Side-chain swaps in an antibody against S-adenosylmethionine decarboxylase

The starting design is an antibody Fv that sits across a helix, neighboring strands and the tail of its target, S-adenosylmethionine decarboxylase. All structures and changes in binding here are computational predictions, and none is measured.

Target: MIYHKHLLVNAKVNNPINTEESGIEFLKNLVNQINMKIIKGPFASYVDAPGNRGLTAIVMIETSHIAFHIWDELDPALIQFDLYTCGQLDLDAVLKTFGSQFDIKEIDWVLFDRESGFVVEAQSS

Starting design: VH: EVQLVESGGGLVQPGGSLRLSCAASGFTLSSYTMHWVRQAPGKGLEWVAYINLRRNKTSYADSVKGRFTISADTSKNTAYLQMNSLRAEDTAVYYCARGPDSKIDTLALGYWGQGTLVTVSS VL: DIQMTQSPSSLSASVGDRVTITCRASQSIRIFLAWYQQKPGKAPKLLIYSADTLQSGVPSRFSGSRSGTDFTLTISSLQPEDFATYYCQQSKNPPLTFGQGTKVEIK

Computed backbone of the complex, before any changes:
């Protein structure tokens, strides 16, 4: 069975990740918590450009990818996160990992089933 | 310290109206969901309504839909329940409650006031 | 609407006993189940949310578990202050719904 799951998260947090090593470690931990397998990476790069400072991190997993961006010049910092998979997704494990890593001020998320367009399967309340 | 204090309960005749207030302290009202839950004498808990100010969203139990309105005034850090067309079966202790500290499980009821009694009787 | 069926409706136990209370959802609620304690004349108090996460300040003798749509609250060693009524609540979708309650009484 091939799935078409796409989780998008928009979060504002008080404790952003701002080192490449920490971004890589977050992705490794997340992939482990959701029982997926890394194929390439993780890779991370910190952009130190005034007005656009932040971390980008990405990992290729056996069933597709996870990426996030953090803008740490904002207070609270802004995180944009996406996870696409053609396998089963343990949504609750993803959200628990996110909540344990970050001091979340605000969060919005949506899980799409993308097999036949963009069908909302679940979303934040 | 999170505190919720309900007020506005009392005796009202059927068909009457009443406005409950929930004064909040120790947190910003717009950062959490706010709920009303009621408990009839000797009975279990019944969820009534919630408001999520950040998402501009409200929801109501079917038993009160069209008669009750949840609202909030952020300048007073206070939530309200306007109750119209009251019926005998609305007799209960009304609690206000706030969502938990967790931003993931937002519809659990993390903090509760002590309640205010509403009696609907002729 | 998601119905929550709680059992037993009451139980009698002694201090030191291990107590279990179960709650079944009529459909999947994933992990979104909370447990509350209520003493006579008092507001409910959150014990557990997200099925197994202990609320801050709640003693570690309280625990929660999930198997599919079946949820369990366990008190590992009952204390005098634990005699109360316990409610489960699904926190997944409005209308939010509670179990009917379980009264835990002294034997």

Numbering runs sequentially along each chain, and HC and LC mark the antibody's heavy and light chains. HC Arg54 and Arg55 pair with the acidic strand residues, target Glu106 and Asp108. On the target helix, HC Ile104 packs against Leu95, while LC Arg30 and LC Asp52 form salt bridges with Asp92 and Lys96.

The first mutant changes LC Lys92 to Leu, in CDR-L3, where the lysine only grazes target Ser125. It scores above the start and becomes the working design. Leucine makes just as little contact, so the interface offers no clear explanation.

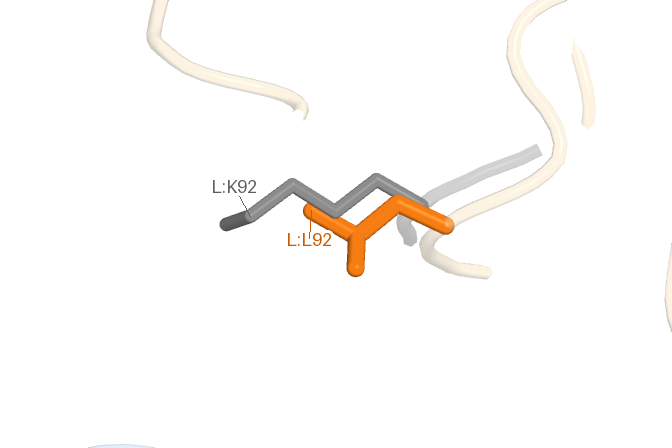
LC Lys92 to Leu, with no target residue near enough to draw; close-ups show old side chains in gray, new ones in orange and target residues in blue. These views use one predicted model apiece and draw its polar contacts as dashes; the text follows the consensus of the predictions, so the two can differ.

Next comes HC Ile104 to Gly, at the CDR-H3 position resting on target Leu95. Predicted affinity falls sharply, and no reliable pose emerges. Glycine probably both removes a hydrophobic anchor and loosens the loop.

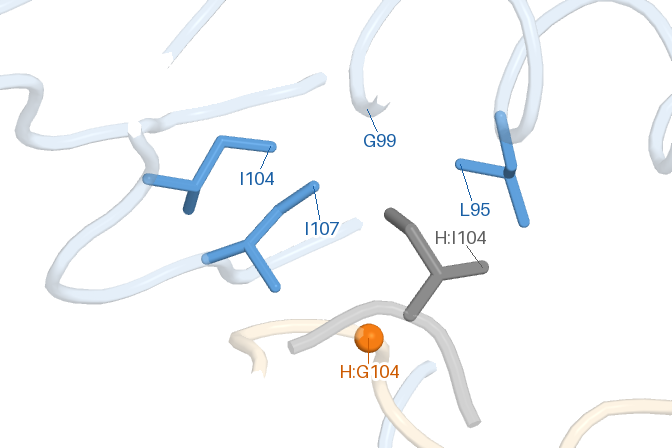
HC Ile104 to Gly, beside target Leu95, Gly99, Ile104 and Ile107.

HC Asn52 to Leu alters a CDR-H2 residue that hydrogen-bonds to the backbone of target Ser125 at the start, though it only brushes it in the working design. The calculation strongly disfavors the swap and cannot place the antibody with confidence. The site may need a small polar group, for the target's tail or for the loop's own shape.

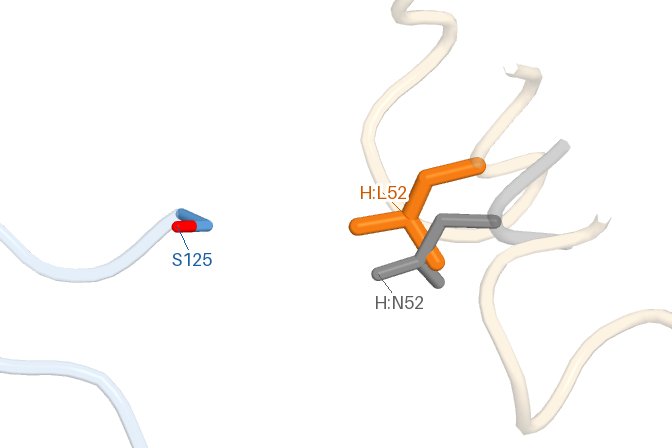
HC Asn52 to Leu, beside target Ser125.

HC Leu107 to Ile is then paired with LC Ile31 to Leu. The former lies against target Ser125, the latter against Asp92 and Lys96. This mutant scores far below the working design, with no dependable pose. Both swaps merely move a branch point, so shape seems to matter, but neither can be singled out.

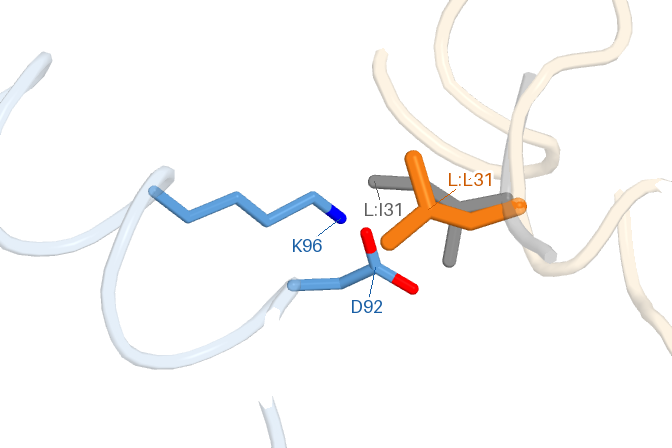
LC Ile31 to Leu, laid onto the earlier pose, with target Asp92 and Lys96.

HC Leu107 to Phe puts a ring at that same Ser125 contact. Predicted affinity is about unchanged, and leucine stays. The ring still meets Ser125, while HC Arg55 loses its hydrogen bond to that residue's backbone. The extra bulk apparently fits but buys nothing.

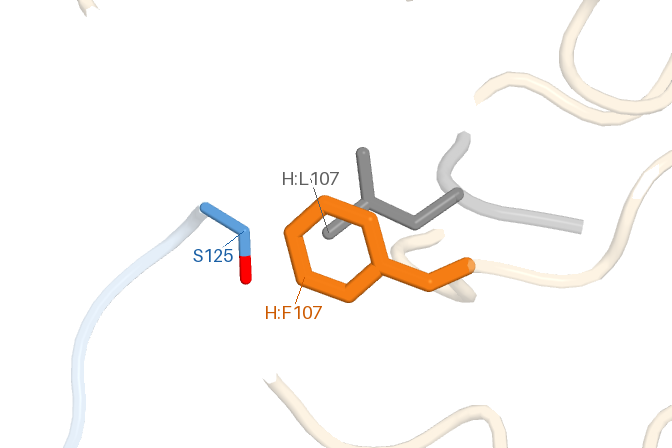
HC Leu107 to Phe, beside target Ser125.

The next mutant combines HC Arg54 to His, HC Arg55 to Thr and LC Arg30 to Tyr. The HC arginines bind target Glu106, Asp108 and nearby backbone, and the LC arginine pairs with Asp92. By the model, it is far less likely to bind, and its placement is uncertain. Stripping so much positive charge from opposite acidic residues is a plausible cause.

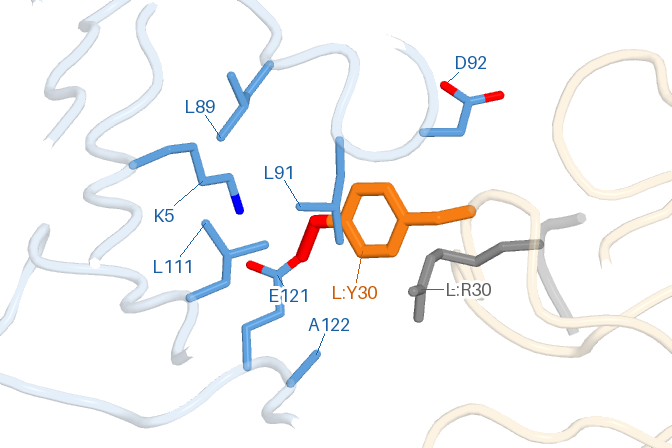
LC Arg30 to Tyr, with target residues including Leu91, Asp92, Leu111, Glu121 and Ala122.

LC Arg30 to Tyr appears again, now with HC Arg55 to Lys and HC Thr106 to Ser; the threonine barely reaches target Ser125. The calculation favors this set, which becomes the working design. LC Tyr30 gives up the Asp92 salt bridge, but packs on target Leu91, Leu111 and Ala122 and hydrogen-bonds to Glu121. HC Lys55 keeps the bridge to Asp108, HC Ser106 has no steady contact, and LC Phe32 gains packing on target Leu95. The tyrosine's hydrophobic seat is an appealing explanation, though it is not isolated. Its presence here does point to the HC swaps as the previous mutant's problem.

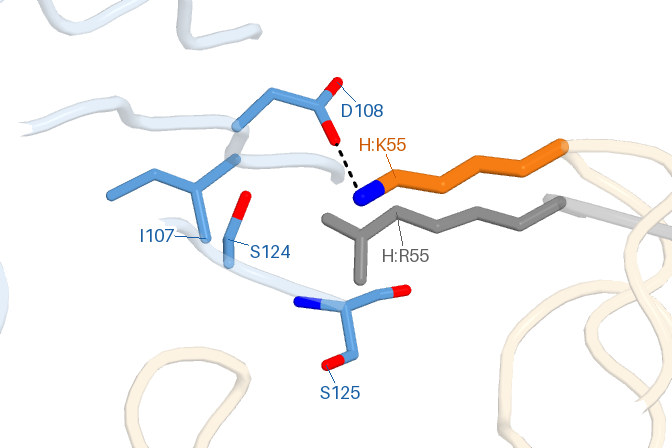
HC Arg55 to Lys, with target Ile107, Asp108, Ser124 and Ser125.

LC Ile31 to Met changes a CDR-L1 residue that packs on target Asp92 and Lys96 and bonds to Asp92 through its backbone. Predicted affinity rises sharply, and the swap is carried forward. Methionine keeps those contacts and reaches Leu95 too. Elsewhere, LC Leu92 meets target Trp109, HC Lys103 meets Lys105, and the LC Ser50 backbone bonds to Lys96. A flexible, unbranched chain probably follows the helix surface better, letting the whole Fv settle in.

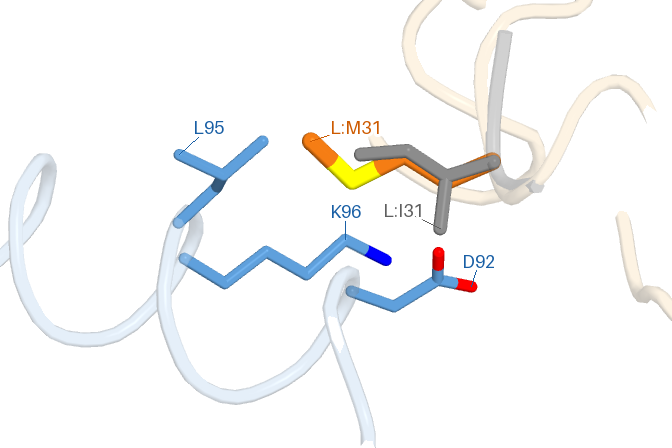
LC Ile31 to Met, with target Asp92, Leu95 and Lys96.

HC Arg54 to Tyr, HC Leu107 to Tyr and LC Pro94 to Ser come together. The arginine bridges to target Glu106 and Asp108, the leucine rests on Ser125, and the proline just skims Ser125. The mutant scores far below the working design and yields no trustworthy pose. Losing the salt bridges is a likely contributor, although all three swaps could matter.

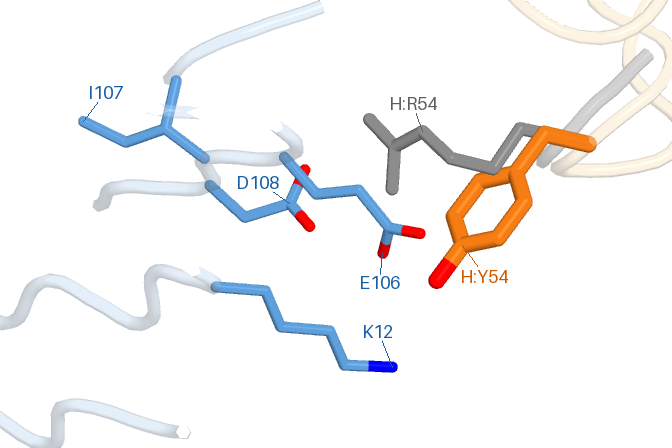
HC Arg54 to Tyr, laid onto the earlier pose, with target Lys12, Glu106, Ile107 and Asp108.

HC Ser106 to Val, at a position without steady target contact, is combined with HC Leu107 to Phe, next to target Ser125. The pair is strongly disfavored by the calculation. Contacts at both positions stay the same, but HC Lys103 leaves target Lys105 and LC Leu92 loses a backbone hydrogen bond to Ser125. Since phenylalanine was neutral earlier, valine may be distorting the loop, but the background has also changed since then.

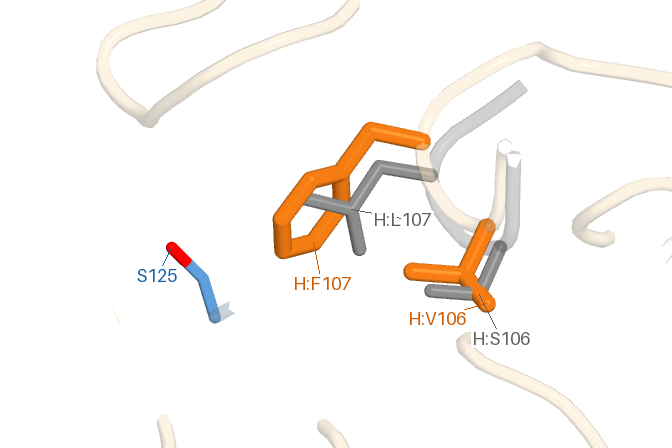
HC Ser106 to Val and HC Leu107 to Phe, beside target Ser125.

HC Leu107 to Tyr now probes the Ser125 contact alone. Predicted affinity falls. Tyrosine still packs there, and HC Ser106 gains a hydrogen bond to Ser125, but LC Leu92 loses its hold on both Ser125 and Trp109. The larger, more polar ring may shift the target's tail at the light chain's expense.

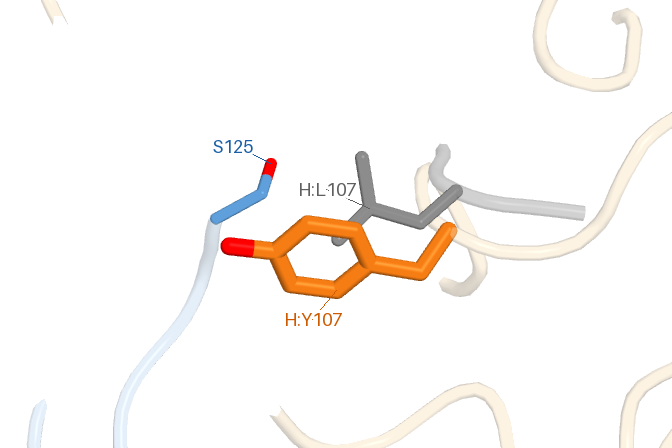
HC Leu107 to Tyr, beside target Ser125.

LC Met31 to Tyr replaces the side chain spanning target Asp92, Leu95 and Lys96. The model makes this mutant much less likely to bind. Tyrosine holds only Asp92, and the contacts that methionine brought elsewhere vanish. A rigid ring seems unable to lie along the helix in the same way.

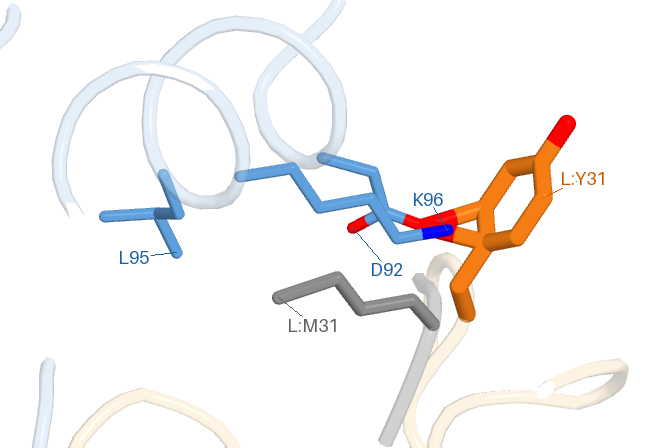
LC Met31 to Tyr, with target Asp92, Leu95 and Lys96.

HC Pro100 to Gly and HC Ser102 to Asn change CDR-H3 residues that have no steady contact with the target. The pair scores above the working design and takes its place. Neither new residue makes steady contact either, but LC Asn93 gains hydrogen bonds to target Ser125 and the Gln123 backbone. The effect is presumably indirect, perhaps through loop shape, and cannot be assigned to one swap.

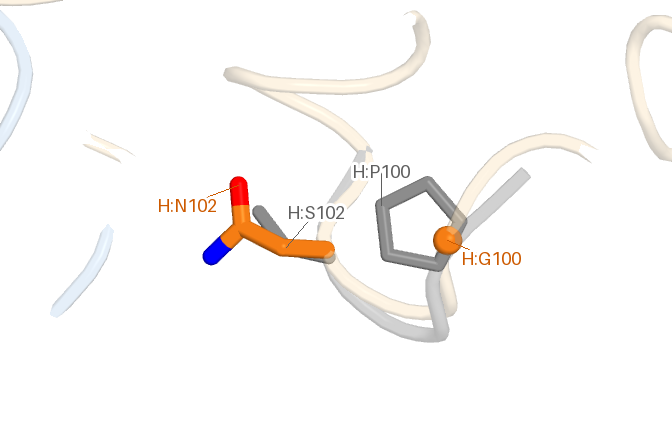
HC Pro100 to Gly and HC Ser102 to Asn, with no target residue near enough to draw.

LC Phe32 to Tyr adds a hydroxyl to a ring packed against target Leu95 and Trp109. The calculation disfavors it. The packing survives and a hydrogen bond to Trp109 appears, so the contacts alone do not explain the drop. That bond may not repay the cost of taking the hydroxyl out of water.

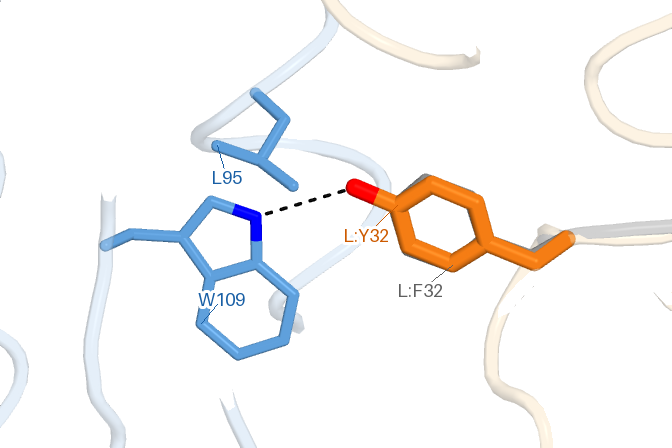
LC Phe32 to Tyr, with target Leu95 and Trp109.

LC Phe32 to Ile changes the same ring, alongside HC Leu107 to Val, where leucine now only grazes target Ser125. Predicted affinity falls steeply. Valine grazes Ser125 too, but LC Ile32 has no steady contact, LC Met31 slips off target Leu95 and Lys96, and LC Tyr30 leaves Ala122. New contacts along target Glu121 to Ser124 evidently do not compensate. The missing ring is the likelier cause, though it is not tested alone.

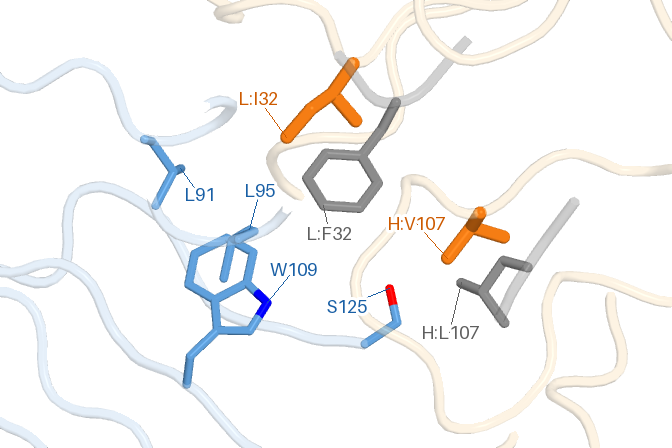
LC Phe32 to Ile and HC Leu107 to Val, with target Leu91, Leu95, Trp109 and Ser125.

The best design overall carries HC Lys55, Gly100, Asn102 and Ser106 with LC Tyr30, Met31 and Leu92. It scores far above the start and has a confidently predicted interface.

Final design: VH: EVQLVESGGGLVQPGGSLRLSCAASGFTLSSYTMHWVRQAPGKGLEWVAYINLRKNKTSYADSVKGRFTISADTSKNTAYLQMNSLRAEDTAVYYCARGGDNKIDSLALGYWGQGTLVTVSS VL: DIQMTQSPSSLSASVGDRVTITCRASQSIYMFLAWYQQKPGKAPKLLIYSADTLQSGVPSRFSGSRSGTDFTLTISSLQPEDFATYYCQQSLNPPLTFGQGTKVEIK

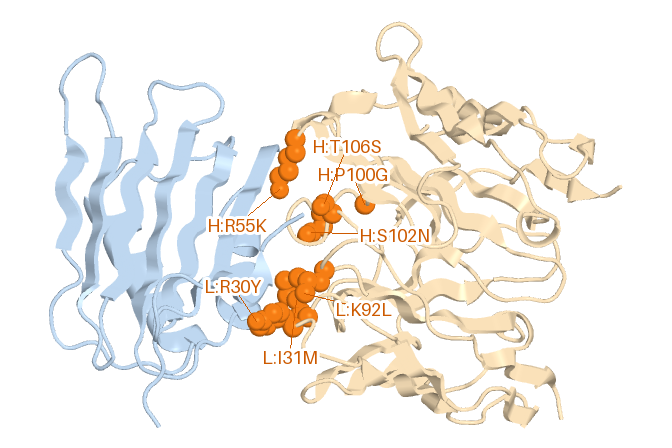
The final complex, with the target pale blue, the binder pale orange and side chains that differ from the start as orange spheres.

For this target, the predictions favor hydrophobic cover around Leu95, with a shape suited to each spot: isoleucine at HC 104, flexible methionine at LC 31, and plain phenylalanine at LC 32 reaching Trp109. Tyrosine at LC 30 suits the Leu91, Leu111 and Ala122 patch, with Glu121 to meet its hydroxyl, and leucine at LC 92 adds packing on Trp109. Around this core, the favored designs keep positive charge at HC 54 and 55 opposite Glu106 and Asp108, pair LC Asp52 with Lys96 and framework LC Arg66 with Asp92, and offer the tail asparagines at HC 52 and LC 93.

The predictions argue against glycine at HC 104, leucine at HC 52, and tyrosine at LC 31, LC 32 or HC 107. Replacing HC Arg54 or shrinking LC Phe32 also looks risky, although those swaps appear only in combinations.